Interviewer: The target is a polymerase nucleotidyl transferase domain-containing protein from Bacteroidota. Where does the nanobody sit on it?

Designer: On a mostly helical surface next to the target's N-terminal tail. All structures here are model-generated, and the effects on binding are predicted from those interfaces, not measured.

Interviewer: The target sequence is: MSKRMKNNNQIIEIIKNTAQEYLPDAEVLLFGSHARNEASTESDYDILLITKTKLSPKEKLPIRTKIRKSLLLIGIRSDILIQSKSEVDKKKKLPGHIVRKILREAILL

The starting nanobody is: QWQLVESGGGLVQAGGSLRLSCTASGFPLSLYASGWYRQTAGNEREWVAFIGGKGATYYADSVKGRFTISRDNAKNTVYLQMNSLKPEDTAVYYCATPDEYNDDGPSWGQGTPVTVSS

Backbone model:
Amino acid sequence: MSKRMKNNNQIIEIIKNTAQEYLPDAEVLLFGSHARNEASTESDYDILLITKTKLSPKEKLPIRTKIRKSLLLIGIRSDILIQSKSEVDKKKKLPGHIVRKILREAILL
Amino acid sequence: QWQLVESGGGLVQAGGSLRLSCTASGFPLSLYASGWYRQTAGNEREWVAFIGGKGATYYADSVKGRFTISRDNAKNTVYLQMNSLKPEDTAVYYCATPDEYNDDGPSWGQGTPVTVSS
Repeated sequence: MSKRMKNNNQIIEIIKNTAQEYLPDAEVLLFGSHARNEASTESDYDILLITKTKLSPKEKLPIRTKIRKSLLLIGIRSDILIQSKSEVDKKKKLPGHIVRKILREAILL
Repeated sequence: QWQLVESGGGLVQAGGSLRLSCTASGFPLSLYASGWYRQTAGNEREWVAFIGGKGATYYADSVKGRFTISRDNAKNTVYLQMNSLKPEDTAVYYCATPDEYNDDGPSWGQGTPVTVSS
């Protein structure tokens, strides 16, 4: 298939800039195995996008799709979670919520 | 229905230039990122250049400074300007876009061969 990009700094730059093409004001965070330095060459990039305003699931779906497909064009497989700042602030206070686990390991890009 | 057609390949001496074109029909390139890849015999396709849906550009280290990707949305065409060509650039060049119907991979053109002689 296509040769995967090997420069980690370039990959991070492309992820950030691609996400911000569709969500210009979003904070872009990497989490999961790539953030923990435990990723294999086949591991997906787990990405959290924190927006200023809340988006409905109907609004999120096309944005996630465009970002994911753009990254896949250069061999980057990704799983994308979109949450507003208010949603993150609320969920990080809930015991056992996955957002708390994500934020403990996340790296701001 | 979705079609990508590459053109502009050919034989050129080292140090020369070529401009590749990739015209899409059936969908607007402006909605998606586009890229160029190249492939030599017996090897996997190698990413060369990428242009985002909003126009940001990125290049493989081996071509940075020599190749330029661009897009003309009115002509629904993405270009690869290749300058200072080297024999190592000899390959079949493919353009690619996200495939509307295939979540696991891009749509590809048929390719345009480029030969750079020393």

Numbering is sequential along each chain, with no antibody scheme. How do the two meet?

Designer: The binder's CDR2 lies along target residues Q10 to E21, its CDR3 meets target R68, K69 and L73, and its framework reaches the tail. Each mutant is compared with the template, meaning the best design so far.

Interviewer: What happens with D104->I, in the binder's CDR3?

Designer: The swap is computed to be unfavorable, so the template stays. The aspartate only grazes target L72, and the mutant has no reliable pose from which to read contacts. A hydrophobic side chain may be poorly suited to this edge of the interface.

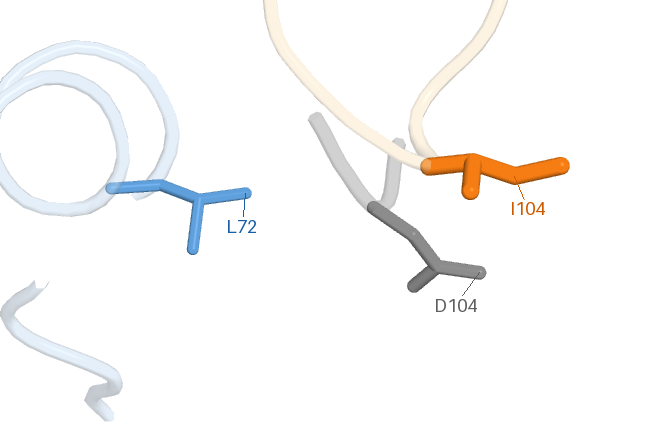
D104->I near target L72, with the old side chain gray, the new one orange and target residues blue. Here and below, any dashes link polar atoms that lie close in one sampled model; the text counts only contacts that most of the models share.

Interviewer: And L31->I, in CDR1?

Designer: Predicted affinity is about the same. Leucine has only a glancing contact with target Y22, whereas isoleucine hydrogen-bonds to it through the backbone, and binder Y32 gains packing against target K66 and K69. The added contacts bring no clear benefit, and leucine stays.

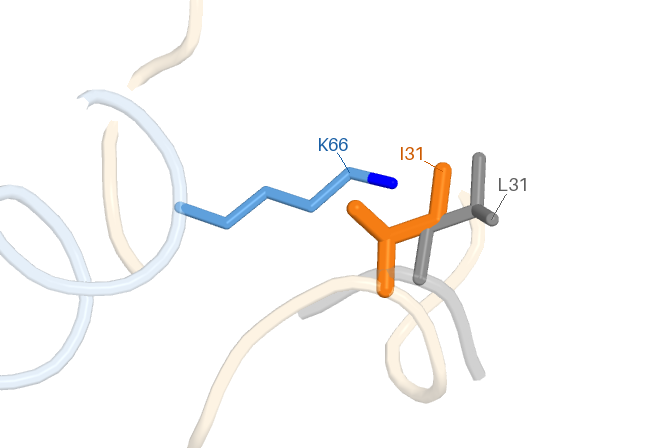
L31->I, shown with target K66.

Interviewer: What does Y58->D do in CDR2?

Designer: It is expected to reduce affinity and is dropped. The tyrosine rests against target E13 and I14 and hydrogen-bonds to N17, while the mutant cannot be placed with confidence. Aspartate probably covers I14 poorly, and it would bring a negative charge near E13.

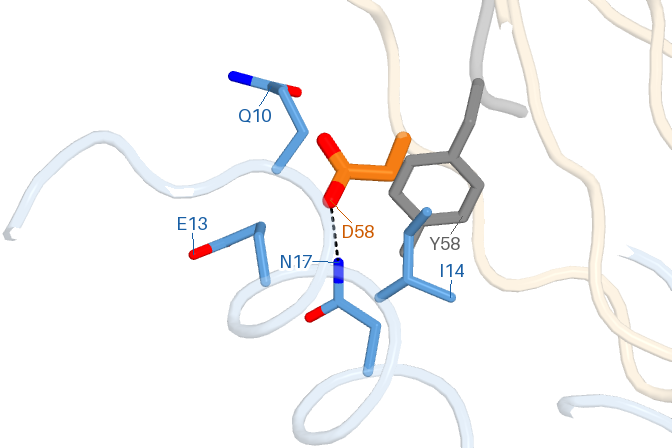
Y58->D, with target Q10, E13, I14 and N17.

Interviewer: How about G53->H, in the same loop?

Designer: This is computed to be favorable, and the mutant becomes the template. Glycine offers only a backbone hydrogen bond to target E21. Histidine keeps that bond and also lies against E21 and Y22, so the gain plausibly comes from covering surface that glycine leaves bare.

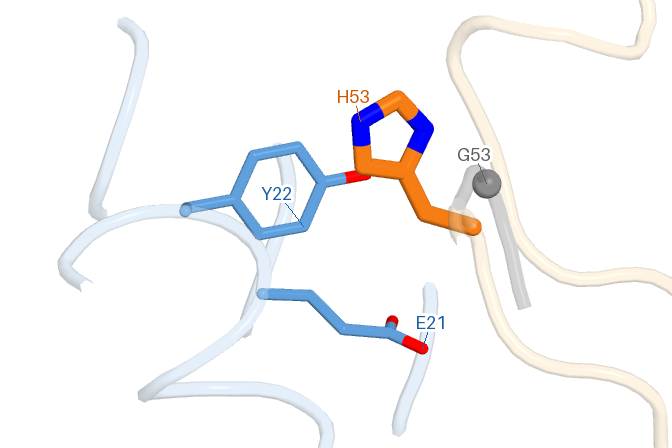
G53->H, beside target E21 and Y22.

Interviewer: Back at binder position 58, what about Y58->R?

Designer: A large loss of affinity is expected, so tyrosine stays. In this template its ring contacts target Q10, E13 and I14, and no dependable pose emerges with arginine. Since both charges fare badly, I infer that a flat aromatic face matters more here than pairing with E13.

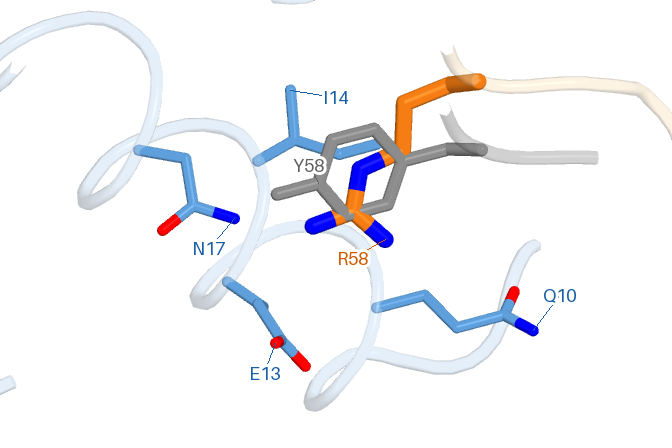
Y58->R, with target Q10, E13, I14 and N17.

Interviewer: What comes of A33->Y, in CDR1?

Designer: It is computed to be strongly unfavorable, and alanine is kept. Its methyl group sits against target S70. The mutant's placement is uncertain, so crowding is only an inference, but a space that suits a methyl may well be too small for a tyrosine ring.

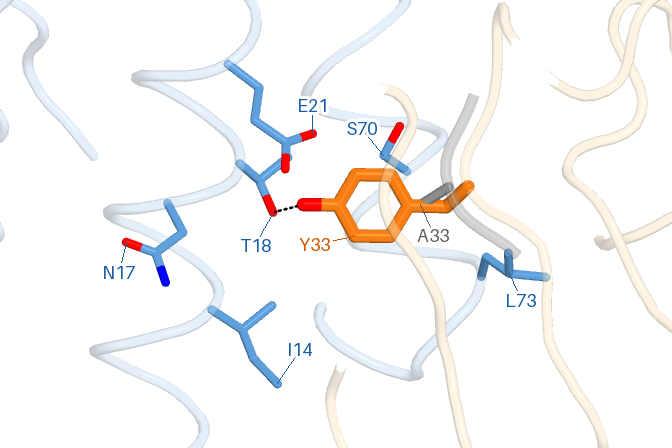
A33->Y, with target I14, N17, T18, E21, S70 and L73.

Interviewer: And Y59->Q, in CDR2?

Designer: That swap is expected to enhance affinity and joins the template. Both residues make the same backbone hydrogen bond to target Q10. The new hydrogen bonds appear in the framework: binder Y37 to the backbone of target G75, binder W47 to target K3 through both backbones, and binder D61 to target N7. Glutamine may help indirectly, by letting the framework settle against the target.

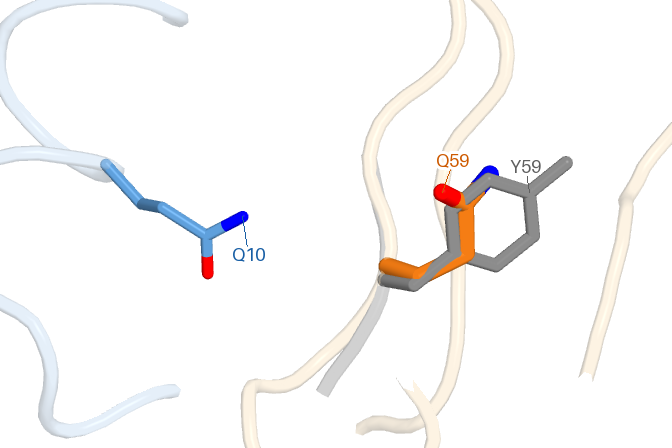
Y59->Q, next to target Q10.

Interviewer: How does S34->A, in CDR1, compare?

Designer: It is computed to be unfavorable, so serine remains. Either residue just brushes target L73. Binder Y58 gains contact with target E13, but the bonds from binder Y37 to target G75 and binder W47 to target K3 disappear, as does binder R45's contact with target S2. The serine hydroxyl may support the framework's fit.

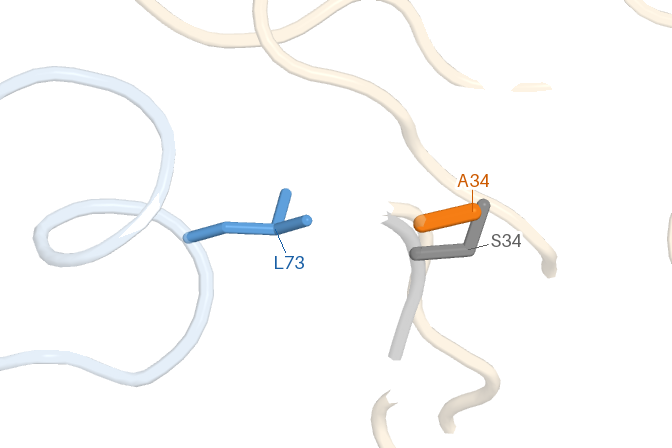
S34->A, near target L73.

Interviewer: What about F50->I, in CDR2?

Designer: Predicted affinity falls sharply, and the swap is discarded. Phenylalanine spans target I14, L73 and I74, whereas isoleucine reaches only I74. Framework contacts with target M1, S2 and G75 are also lost, though others form elsewhere with E13, E21 and Y22. The shorter, branched side chain seems unable to bridge this hydrophobic patch between helices.

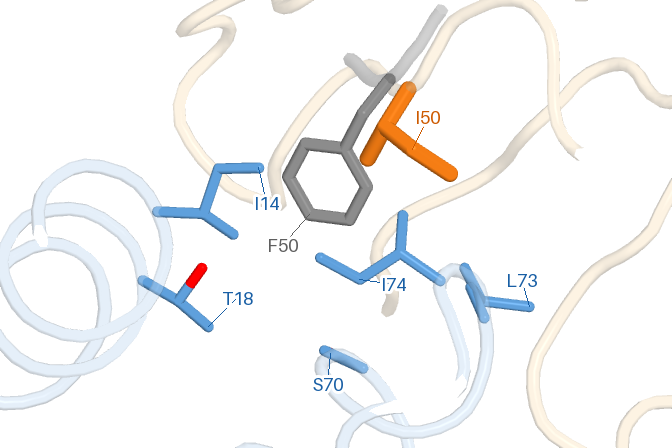
F50->I, with target I14, T18, S70, L73 and I74.

Interviewer: Suppose H53->V and Y58->F in CDR2 come together with G105->S in CDR3?

Designer: The combination is computed to be favorable, and all three enter the template. Valine keeps histidine's backbone bond to target E21 and its packing against E21 and Y22. In the preceding template, binder Y58 touches target I14 and hydrogen-bonds to N17; phenylalanine gives up that bond and lies across E13, I14 and N17. Serine, like glycine, hardly reaches target L72, and binder R45 loses contact with target S2. No single swap can be credited from this mutant.

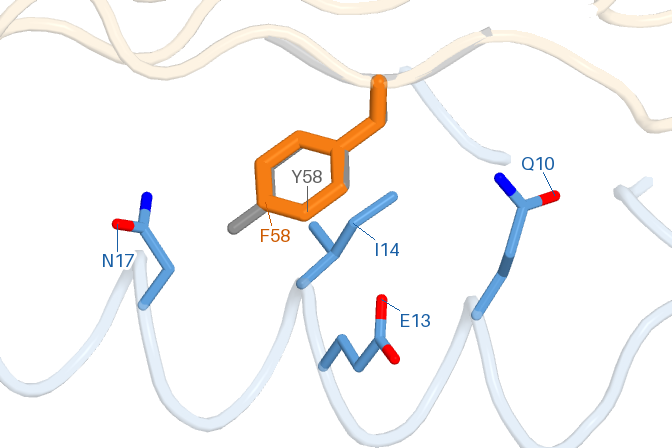
Y58->F, with target Q10, E13, I14 and N17.

Interviewer: What if only one is reversed, with F58->Y?

Designer: The reversal is computed to be neutral, and phenylalanine stays. Tyrosine contacts target I14 without phenylalanine's packing against E13 and N17, yet either ring seems to serve. That suggests the preceding gain comes from binder position 53, position 105 or both.

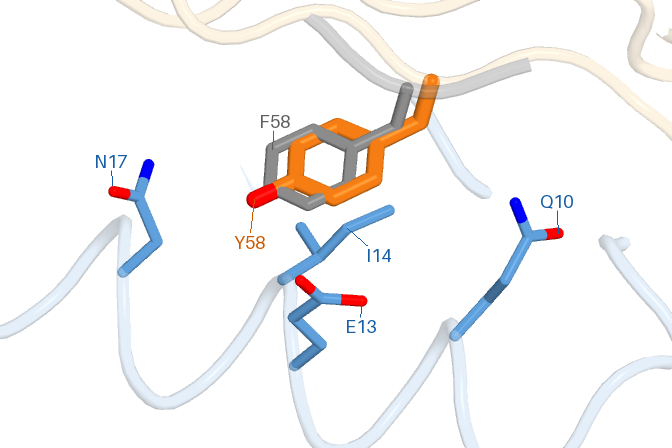
F58->Y, with target Q10, E13, I14 and N17.

Interviewer: How does F50->L fare in CDR2?

Designer: It is expected to reduce affinity and is not kept. Leucine touches target I14, L73 and I74 just as phenylalanine does, and binder W47 even gains contact with I14. The contacts alone don't explain the loss, though leucine may fill the space less completely than the ring.

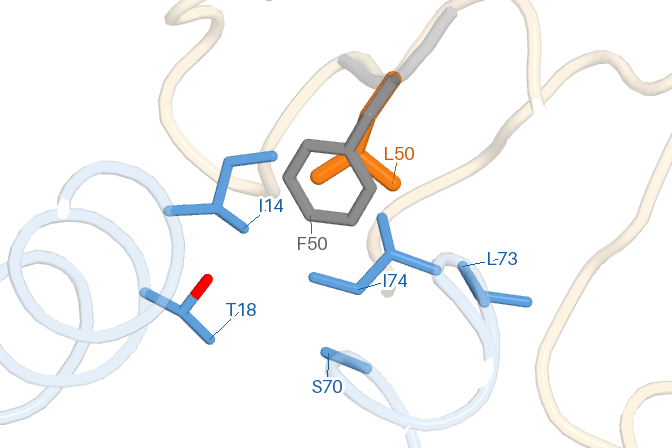
F50->L, with target I14, T18, S70, L73 and I74.

Interviewer: And D104->S, in CDR3?

Designer: Little change in affinity is expected, so the template holds. In this template the aspartate forms a salt bridge with target R77, while serine merely skims L72. The bridge apparently adds little, as is common for charge pairs exposed to water.

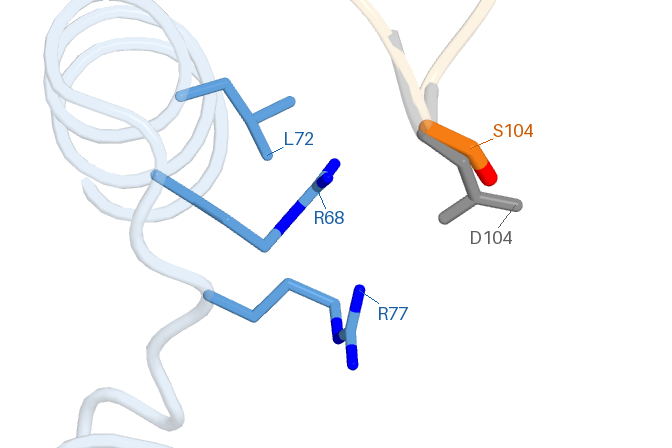
D104->S, with target R68, L72 and R77.

Interviewer: Next door in the binder, what does S105->E do?

Designer: It is computed to be neither favorable nor unfavorable, and serine stays. Both side chains make only marginal contact with target L72, although binder D103 gains packing against target K69. Position 105 probably has room for a longer, charged group.

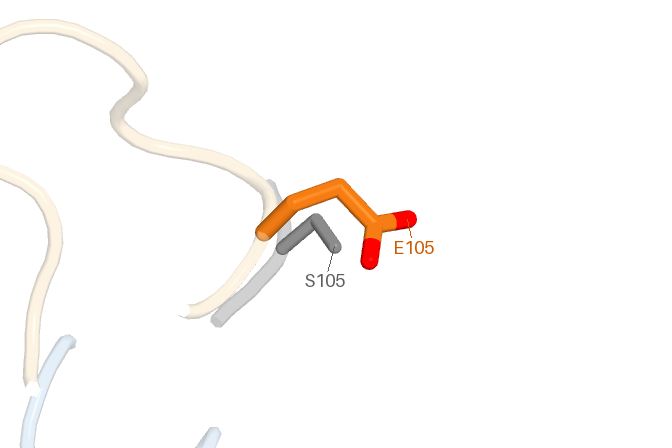
S105->E, with no target residue close enough to be drawn.

Interviewer: What about F50->W, in CDR2?

Designer: This is expected to reduce affinity greatly, so phenylalanine remains. Tryptophan keeps the contacts with target I14, L73 and I74 and adds a hydrogen bond to the backbone of S70, but binder Y37 loses its bond to target G75. The larger ring may disturb the surrounding fit. Together with isoleucine and leucine, it points to a space selective for both size and shape.

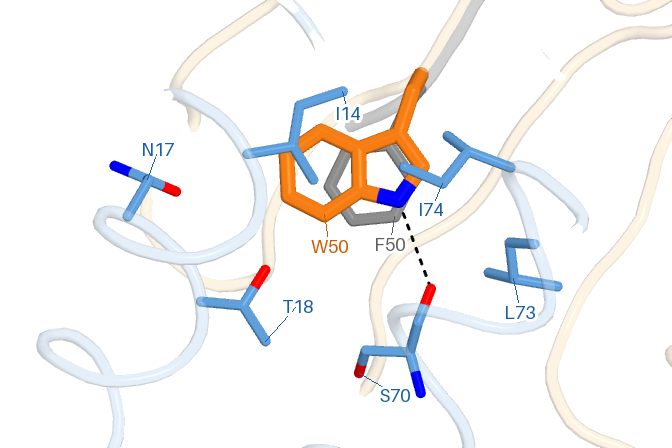
F50->W, with target I14, N17, T18, S70, L73 and I74.

Interviewer: And D104->K, in CDR3?

Designer: Predicted affinity is essentially unchanged, and aspartate stays. Lysine gives up the salt bridge to target R77 and scarcely meets L72, so even reversing the charge is tolerated. Polarity may matter more than charge here, though the unfavorable isoleucine swap belongs to an earlier template.

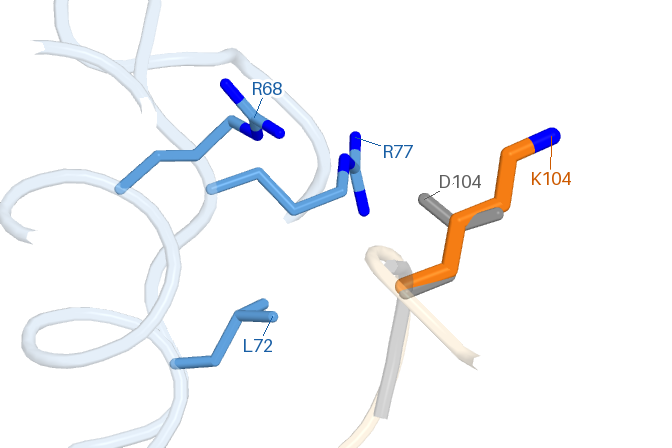
D104->K, with target R68, L72 and R77.

Interviewer: Which design comes out best overall?

Designer: The one carrying G53->V, Y58->F, Y59->Q and G105->S relative to the start. It is computed to be far more favorable than the starting nanobody, with a confidently predicted interface.

Its sequence is: QWQLVESGGGLVQAGGSLRLSCTASGFPLSLYASGWYRQTAGNEREWVAFIGVKGATFQADSVKGRFTISRDNAKNTVYLQMNSLKPEDTAVYYCATPDEYNDDSPSWGQGTPVTVSS

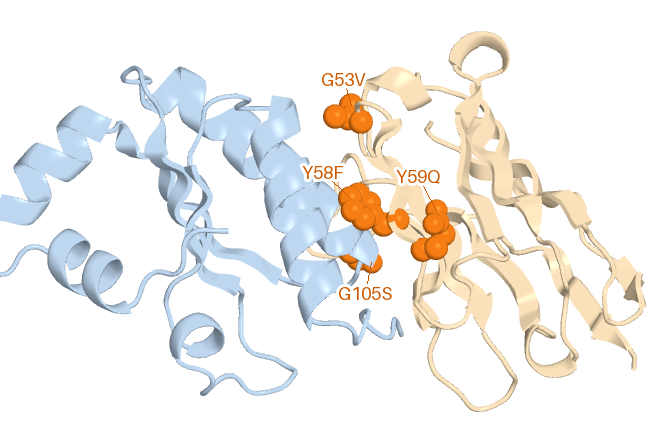
The whole final complex, with the target pale blue, the binder pale orange and side chains that differ from the start as orange spheres.

Interviewer: What does this target want from a binder, then?

Designer: The predictions favor a closely fitted hydrophobic center. Binder F50 covers target I14, L73 and I74, flanked by binder Y37, W47, P98 and P106. They also favor an aromatic ring at binder position 58, phenylalanine or tyrosine, over target I14. Position 53 does well with a side chain that covers target E21 and Y22, such as valine or histidine, and glutamine is preferred to tyrosine at 59.

Polar contacts surround that center in the model. Binder K54 bonds to target E21, binder R45 and D61 hold the target's tail, and binder D99, E100 and D103 gather around target K69, although no swap tests these positions. Binder position 104 accepts aspartate, serine or lysine, and 105 takes serine or glutamate.

The predictions argue against isoleucine, leucine or tryptophan at binder position 50, either charge at 58, a bulky ring at 33, alanine at 34 and isoleucine at 104. Across these mutants, they favor preserving the central fit over simply adding contacts.